A minibinder against a Saprospiraceae FMN reductase

The target was an FMN reductase from a Saprospiraceae bacterium. Its binding site lay across a strand, a neighbouring helix and an acidic loop, with nonpolar side chains bordered by polar and charged ones.

Target sequence: MKNRCTLIQASSRSNGDTGIFSNKLRQHFDVNFVDLNALQIGQYDYEEKNRDDDFIPTISNIINISDTIILLTPIYWYTMSGLLKTFLDRFTDLLKNEISTGRKLRGMNLGYMSVSNDENLSYDFEMPVRMSAEYLGMKYLGHEHFSVNGGWVSELSIEKLKKYMDKLTI

Starting minibinder, 76 residues: GAEERRALYRRGKSFQKAMYGNIGKLMAVSAMRRYLRDDEDEELDSLLSQLESMDPDDPEFDEILEKAEARLLAMD

The predicted pose of the binder on its target:
């Protein structure tokens, strides 16, 4: 069966190197696309002050039309963007006030992609997302890192992308 | 009021621009549903219910979405 995929771009710069990579990915693969920078998603709040923002409708609609979620982030200070971290922190709402929505994540695939000038990473970048996927009952697809230099995505990076996406049978 | 509904309409169009394909349309539907609380507007409720049960690739989806948006702007 076809695997319906949604790419979530978590960069504070919609047109930076992360955006260049996501545009290239979308040229090769038919995926849904969400730019988190265009959404009003506030920090997790114990008093639910952000309950009416974009988080719940975003994640609910993604779940409705997706079998796979891919998180795409630049590297800031050896980890994911603050934008992505804020989004993931809001998953707490899916464990408390929106349990029925959170349970729909079970069995979905979760991929993780990072972009920087570096070719390779020498540290465990993926651990927070890998362990989050396990806790949520999602199938973790692993992490892949892509180099974007001078606004250019190399043929080698495209080959790595195609290899990664082969796991999804897209 | 009317100004709030116009802002909601514009936000729905912003979603559709920022998100590729159907998810932006679904965000616009969700925004209208959340706005429609204990309101007795049966026409908008009916249109939203159709959209919520419908495949967004259905050729009629865009037409029904436009009707829902027009009704949102026309509500009292």
């Amino acid at each position: 069966m076809k695997n319906r995929c949604t790419l979530i771009q978590a960069s504070s710069r919609s047109n930076g190197d992360t955006g260049i990579f996501s545009n290239k990915l979308r040229q090769h693969f038919d995926v849904n696309f969400v730019d988190l920078n265009a959404l009003q998603i506030g920090q997790y709040d114990y008093e639910e002050k952000n309950r009416d923002d974009d988080f719940i409708p975003t994640i609910s609609n993604i779940i409705n039309i997706s079998d796979t979620i891919i998180l795409l982030t630049p590297i800031y200070w050896y980890t994911m963007s603050g934008l992505l971290k804020t989004f993931l922190d809001r998953f707490t709402d899916l464990l408390k006030n929106e349990i029925s929505t959170g349970r729909k994540l079970r069995g979905m695939n979760l991929g993780y992609m990072s972009v920087s000038n570096d070719e390779n990473l020498s540290y465990d970048f993926e651990m927070p997302v890998r362990m989050s996927a396990e806790y949520l009952g999602m199938k973790y697809l692993g992490h892949e890192h892509f180099s974007v230099n001078g606004g250019w995505v190399s043929e080698l990076s495209i080959e790595k992308l195609k290899k990664y996406m082969d796991k999804l049978t897209i | 009021g009317a100004e709030e509904r116009r802002a909601l309409y514009r936000r729905g169009k912003s979603f559709q621009k920022a998100m590729y394909g159907n998810i932006g349309k679904l965000m616009a539907v969700s925004a209208m549903r959340r706005y429609l609380r204990d309101d007795e507007d049966e026409e908008l409720d009916s249109l939203l219910s159709q959209l919520e049960s419908m495949d967004p690739d259905d050729p009629e989806f865009d037409e029904i979405l436009e009707k829902a948006e027009a009704r949102l702007l026309a509500m009292d």

All structures and outcomes here were computed, with each mutant judged by its predicted interface and none by experiment. Each was made from the best design so far, called the incumbent.

M19V, in the loop between the binder's first and second helices, gave a poorer predicted binder. Met19 had rested against target Val34 and Leu39, whereas the mutant could not be placed reliably. The shorter, branched valine probably lacked the reach to cover this nonpolar patch.

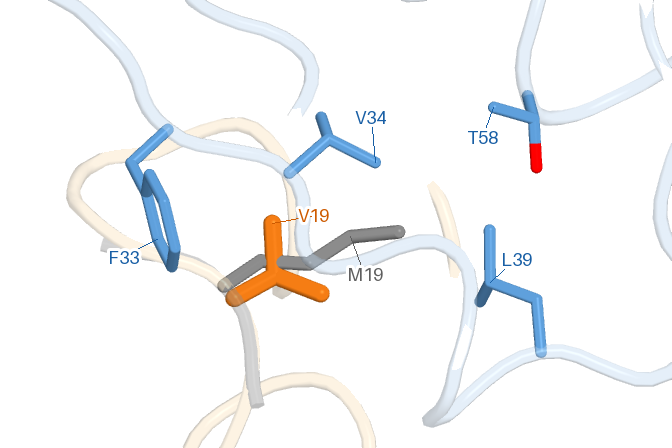
M19V laid onto the earlier pose near target Val34 and Leu39, with the old side chain gray, the new one orange and target residues blue. Each close-up shows one of several predicted models, with close polar atoms joined by dashes; only those that persist from model to model count as bonds in the text.

Y20E, in the same loop, made a far better predicted binder and became the incumbent. Tyr20 had lain against target Phe33 and formed a backbone-to-backbone hydrogen bond with it. Glu20 kept these interactions and also reached target Arg26, making a salt bridge that was the likely source of the gain.

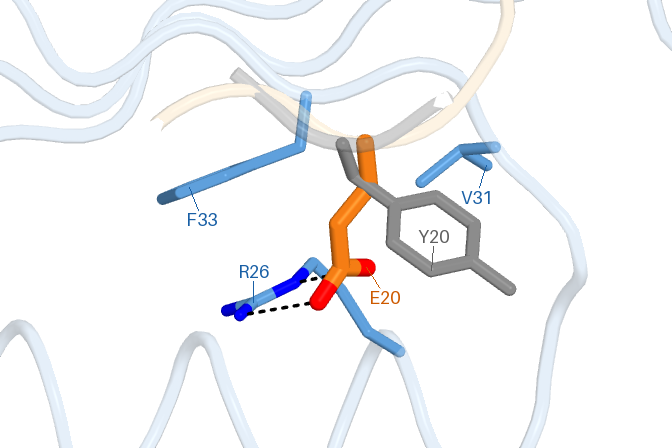
Y20E with target Arg26, Val31 and Phe33.

With L26Q and M27H in the second helix, the design was a far poorer predicted binder. Leu26 had touched target Asn61, and Met27 target Pro57 and Thr58, but now no dependable binding mode emerged. Polar replacements may have spoiled the packing of this helix face, although neither mutation was tested alone.

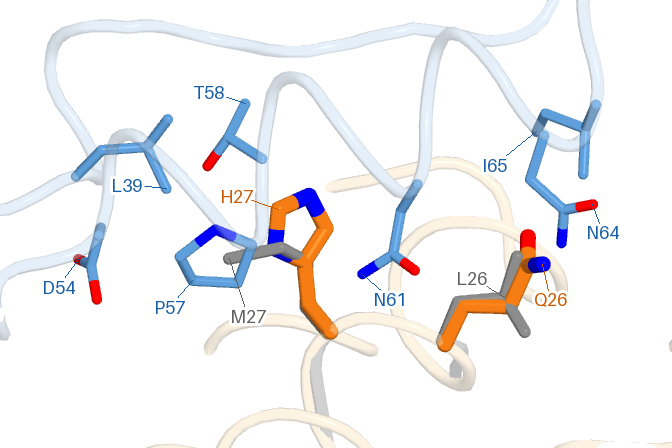
L26Q and M27H laid onto the earlier pose near target Pro57, Thr58 and Asn61.

F15W in the first helix and D45Q in the third produced a better predicted binder, and both were carried forward. Phe15 had contacted target Leu39 and Asp54. Trp15 stayed against Leu39 and hydrogen-bonded to the backbone of target Ala38, something a phenyl ring cannot do. Elsewhere, binder Leu26 met target Ile65 and binder Met27 met target Asp54, while Glu20 lost its hold on target Phe33. Position 45 made no lasting contact before or after, so tryptophan was the likelier contributor, though its effect was not isolated.

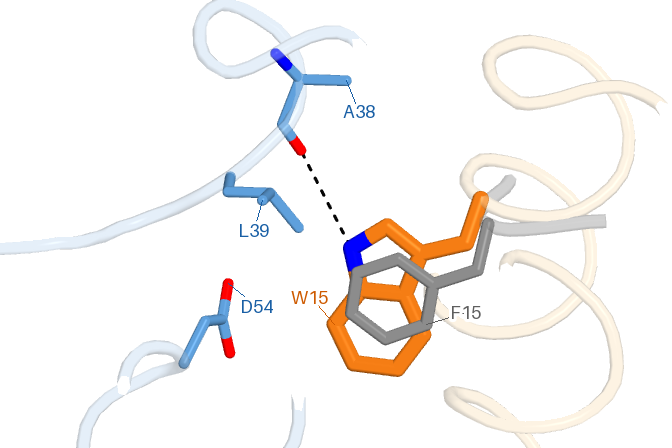
F15W with target Ala38, Leu39 and Asp54.

The mutant combining R11K, G21Q, R34N and D57N was a much poorer predicted binder. In the first helix, Arg11 had formed a salt bridge with target Asp54 and a hydrogen bond with target Gln40. In the second, Arg34 had paired with target Asp52 and bonded to the backbone there and at Asp53. The binder's loop residues Gly21 and Asp57 had made little or no contact. The mutant had no reliable placement, plausibly because lysine and asparagine could not reproduce the arginines' grip on the acidic loop.

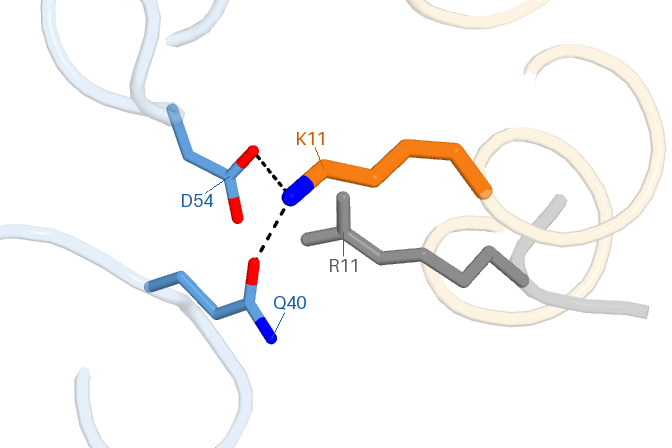
R11K with target Gln40 and Asp54.

L26G and S30V, a turn apart on the second helix, yielded a far poorer predicted binder. Leu26 had covered target Asn61 and Ile65, while glycine only grazed Asn61. Val30 exchanged serine's hydrogen bond to that asparagine for packing against target Pro57, Ser60 and Asn61. Binder Arg11 and Trp15 gained contacts around the acidic loop, but Ile23 parted from target Ile62 and Met27 from target Asp54. Lost packing or glycine's weak helix propensity may have been costly in this background.

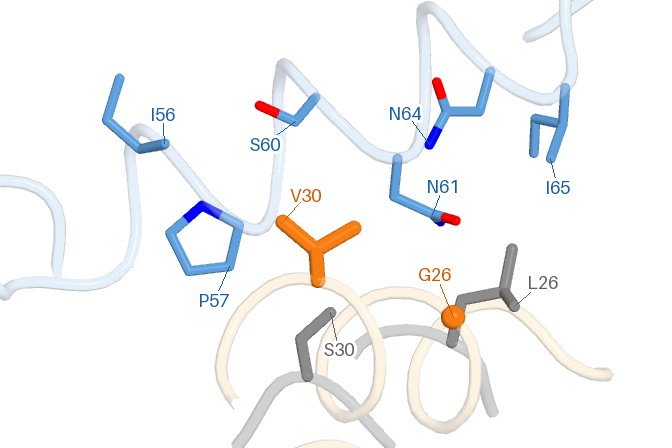
L26G and S30V with target Pro57, Ser60, Asn61 and Ile65.

R11A, A18V, M19W and N22R, spanning the first helix and the following loop, also gave a far poorer predicted binder. No trustworthy complex was modelled. Ala18 and Asn22 had only skimmed the target, so the more probable causes were the loss of Arg11's salt bridge to target Asp54 and the bulk of tryptophan where Met19 had fitted against target Val34 and Leu39.

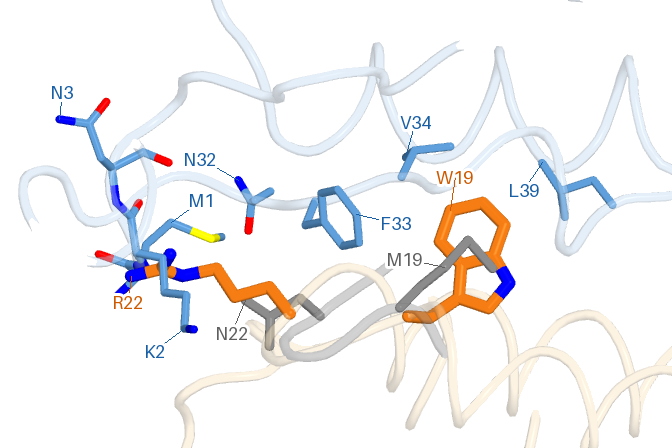
M19W and N22R laid onto the earlier pose near target Asn32, Val34 and Leu39.

Together, N22E, L26S, M27F and D57W left the design a much poorer predicted binder, with no settled position on the target. The binder's loop positions 22 and 57 had been peripheral. Serine removed most of the Leu26 side chain, and a rigid phenyl ring may have fitted badly where flexible Met27 had followed target Asp54, Pro57 and Thr58. The effects could not be separated.

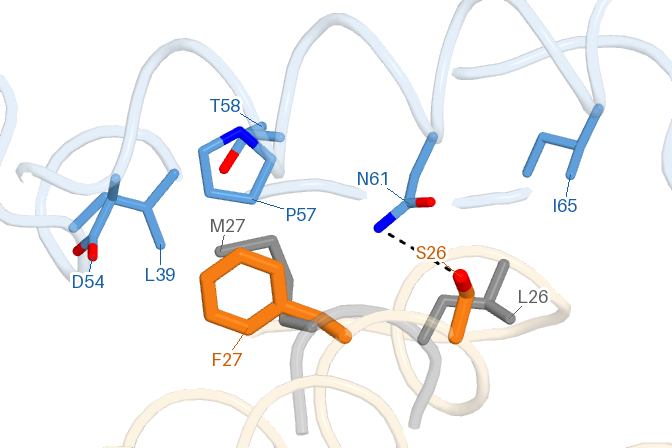
M27F and L26S with target Pro57, Thr58, Asn61 and Ile65.

A mutant carrying N22Y, L26F, S30V and D57W was likewise a far poorer predicted binder. It put large rings at lightly engaged loop positions and in place of Leu26, and removed Ser30's hydrogen bond to target Asn61. Crowding near target Asn61 and Ile65 was conceivable, but without a reliable structure the cause stayed open.

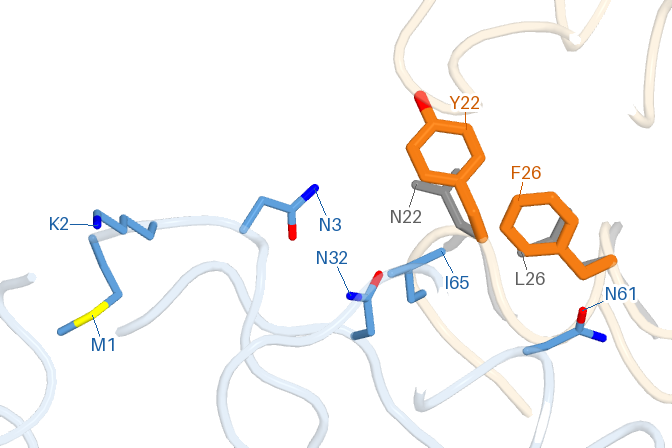
L26F and N22Y with target Asn32, Asn61 and Ile65.

G12I, A18K, L26G and S30V made a far better predicted binder, and all four passed into the incumbent. As before, Gly26 scarcely reached target Asn61, Val30 lay against target Pro57, Ser60 and Asn61, and Trp15 gained a hydrogen bond to target Asp54 and contact with Pro57. In the first helix, Lys18 bonded to the backbone of target Ala38, which alanine had only brushed, while Ile12 made no persistent contact. Binder Glu20 regained target Phe33, although Ile23 lost target Ile62 and Ile65, and Met27 lost target Asp54.

Since L26G and S30V alone had been strongly unfavorable in the same background, the reversal came from adding G12I and A18K. Lysine's new hydrogen bond may have helped, and replacing Gly12 may have steadied the first helix, but their shares remained unknown.

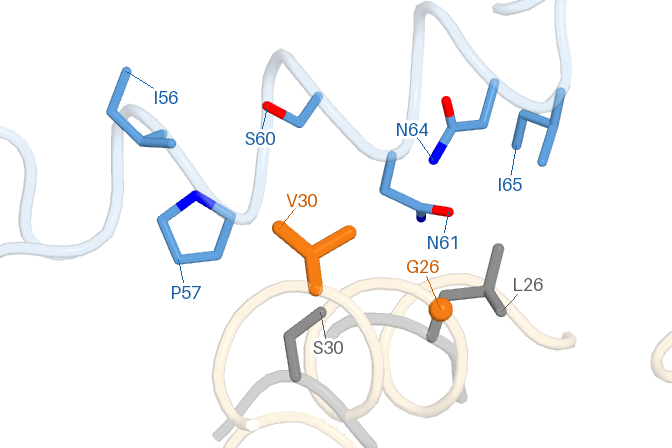
S30V and L26G with target Pro57, Ser60, Asn61 and Ile65.

E20D, back in the binder's loop, resulted in a poorer predicted binder. Aspartate preserved the salt bridge to target Arg26 but no longer lay against target Phe33, and Lys18 lost its bond to target Ala38. Glutamate's extra methylene apparently let it pair charges and pack at once.

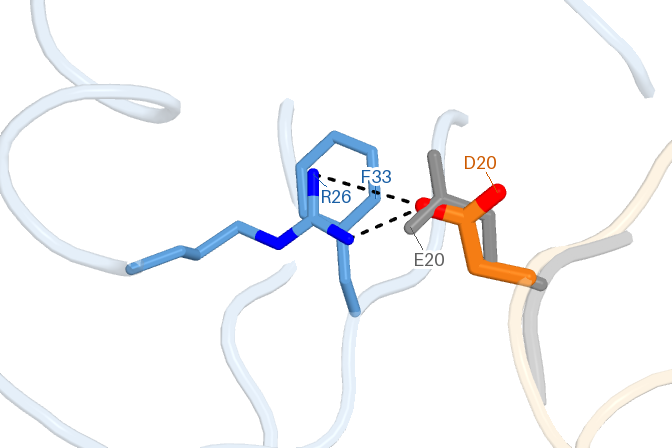
E20D with target Arg26 and Phe33.

Introducing V30D and R34F into the second helix gave a far poorer predicted binder, for which no convincing arrangement was found. Aspartate put a charge where Val30 had nestled against target Pro57, Ser60 and Asn61. Phenylalanine removed the charge of Arg34, which in this incumbent lay along target Ile56 and paired with target Glu98. Either burying a carboxylate or breaking that salt bridge could have been responsible.

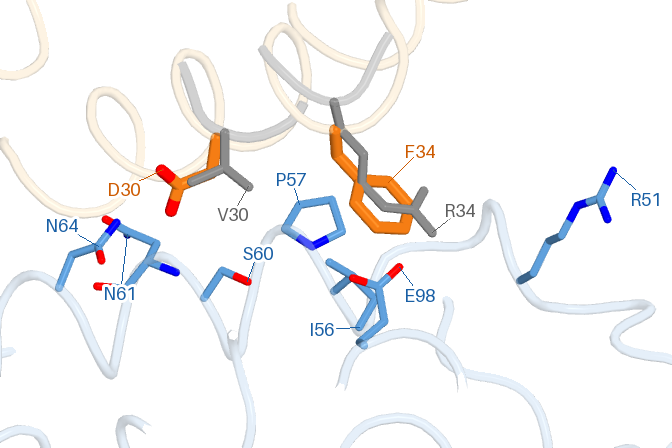
V30D and R34F laid onto the earlier pose near target Ile56, Pro57, Asn61 and Glu98.

R11I alone made the design a much poorer predicted binder. From the first helix, Arg11 had bonded to the backbone of target Asp52 and Asp53 and formed a salt bridge with Asp54. An isoleucine side chain could do neither, and the mutant's position became uncertain, suggesting that this arginine anchored the binder to the acidic loop.

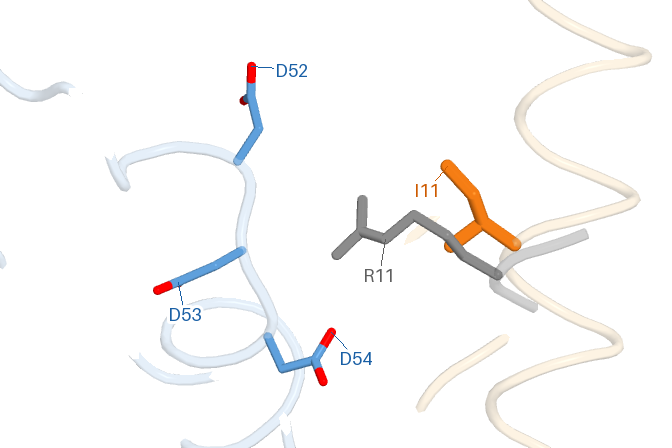
R11I with target Asp52, Asp53 and Asp54.

The loop mutant E20M was a far poorer predicted binder. Methionine touched both target Arg26 and Phe33 but could not form the salt bridge. Taken with tyrosine and aspartate at this position, the result implied that negative charge mattered most and that glutamate's length added to it.

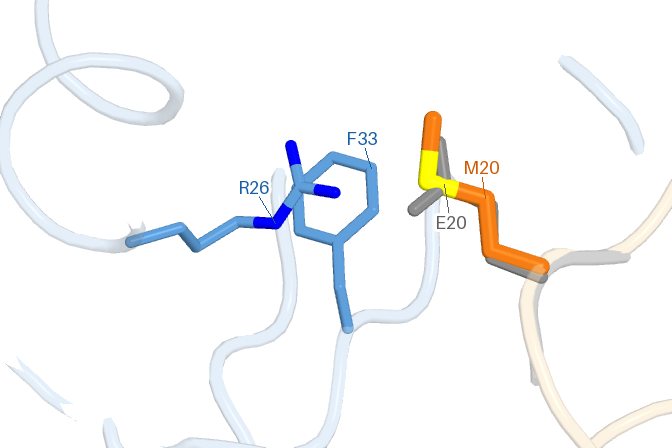
E20M with target Arg26 and Phe33.

I23Q with R34K, both in the second helix, produced a far poorer predicted binder. Lys34 retained arginine's contacts with target Ile56 and Glu98. Gln23 still touched target Val34 and hydrogen-bonded to target Asn61, which binder Met27 now also contacted. Such similar contacts did not explain the large decline, though placing a polar amide in nonpolar surroundings may have contributed.

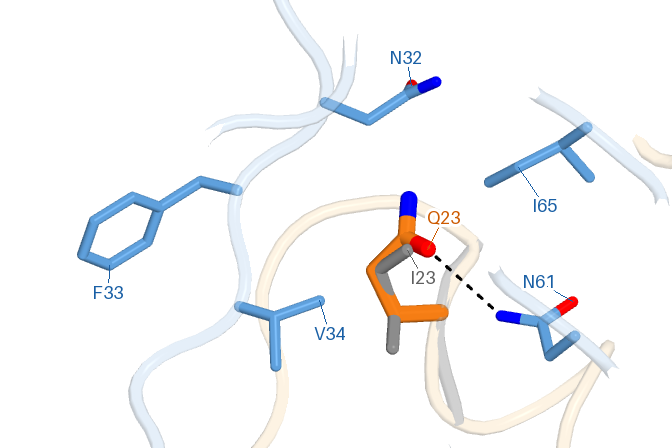
I23Q with target Val34, Asn61 and Ile65.

V30T, on the same helix, gave a much poorer predicted binder. Threonine stayed against target Pro57 but traded valine's packing on target Ser60 and Asn61 for a hydrogen bond to Asn61. That asparagine's bond to the binder backbone moved from Ile23 to Gly26. Ile23 regained target Ile65, but Lys18 lost target Ala38 and Met27 lost target Leu39. The added hydroxyl seemed to rearrange the interface at a cost greater than its own bond repaid.

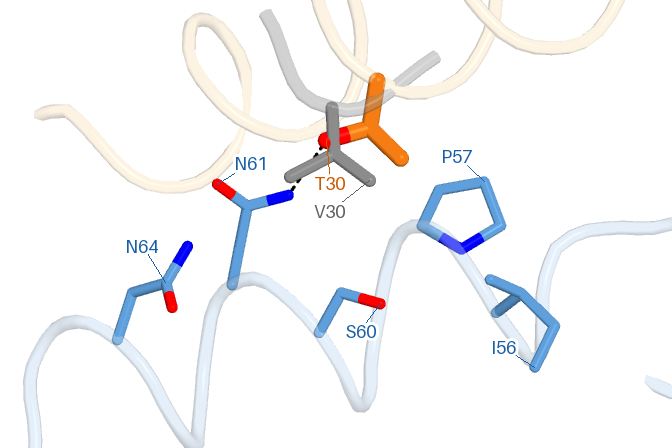
V30T with target Pro57, Ser60 and Asn61.

The best design therefore carried G12I, F15W, A18K, Y20E, L26G, S30V and D45Q. It was a far better predicted binder than the starting design, and its interface was modelled with confidence.

Final sequence: GAEERRALYRRIKSWQKKMEGNIGKGMAVVAMRRYLRDDEDEELQSLLSQLESMDPDDPEFDEILEKAEARLLAMD

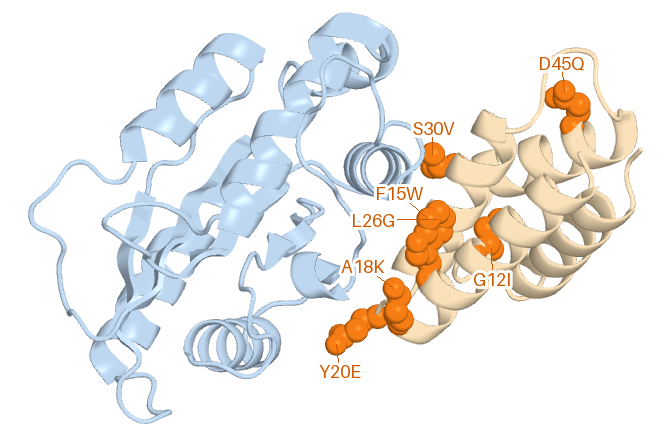
The whole final complex, with the target pale blue, the binder pale orange and side chains that differ from the start as orange spheres.

For this target, the predictions favored a nonpolar centre flanked by matched charges. At the centre, binder Met19 covered target Val34 and Leu39, Ile23 met target Val34, Met27 spanned target Leu39, Pro57 and Thr58, and Val30 sat against target Pro57, Ser60 and Asn61. Around them, Arg11 engaged the target's acidic loop, Glu20 paired with target Arg26 while reaching Phe33, and Arg34 paired with target Glu98. The hydrogen-bond donors Trp15 and Lys18 reached target Asp54 and Ala38 respectively, though each was favored only alongside other mutations.

Single mutations argued most clearly against shortening the side chain at binder position 19 or 20, replacing the charge at 11 or 20 with a nonpolar group, and adding a hydroxyl to Val30. Combined mutations cautioned, less directly, against polar residues at 23 and rings at 27. Gly26 with Val30 was favored only when Ile12 and Lys18 came with them.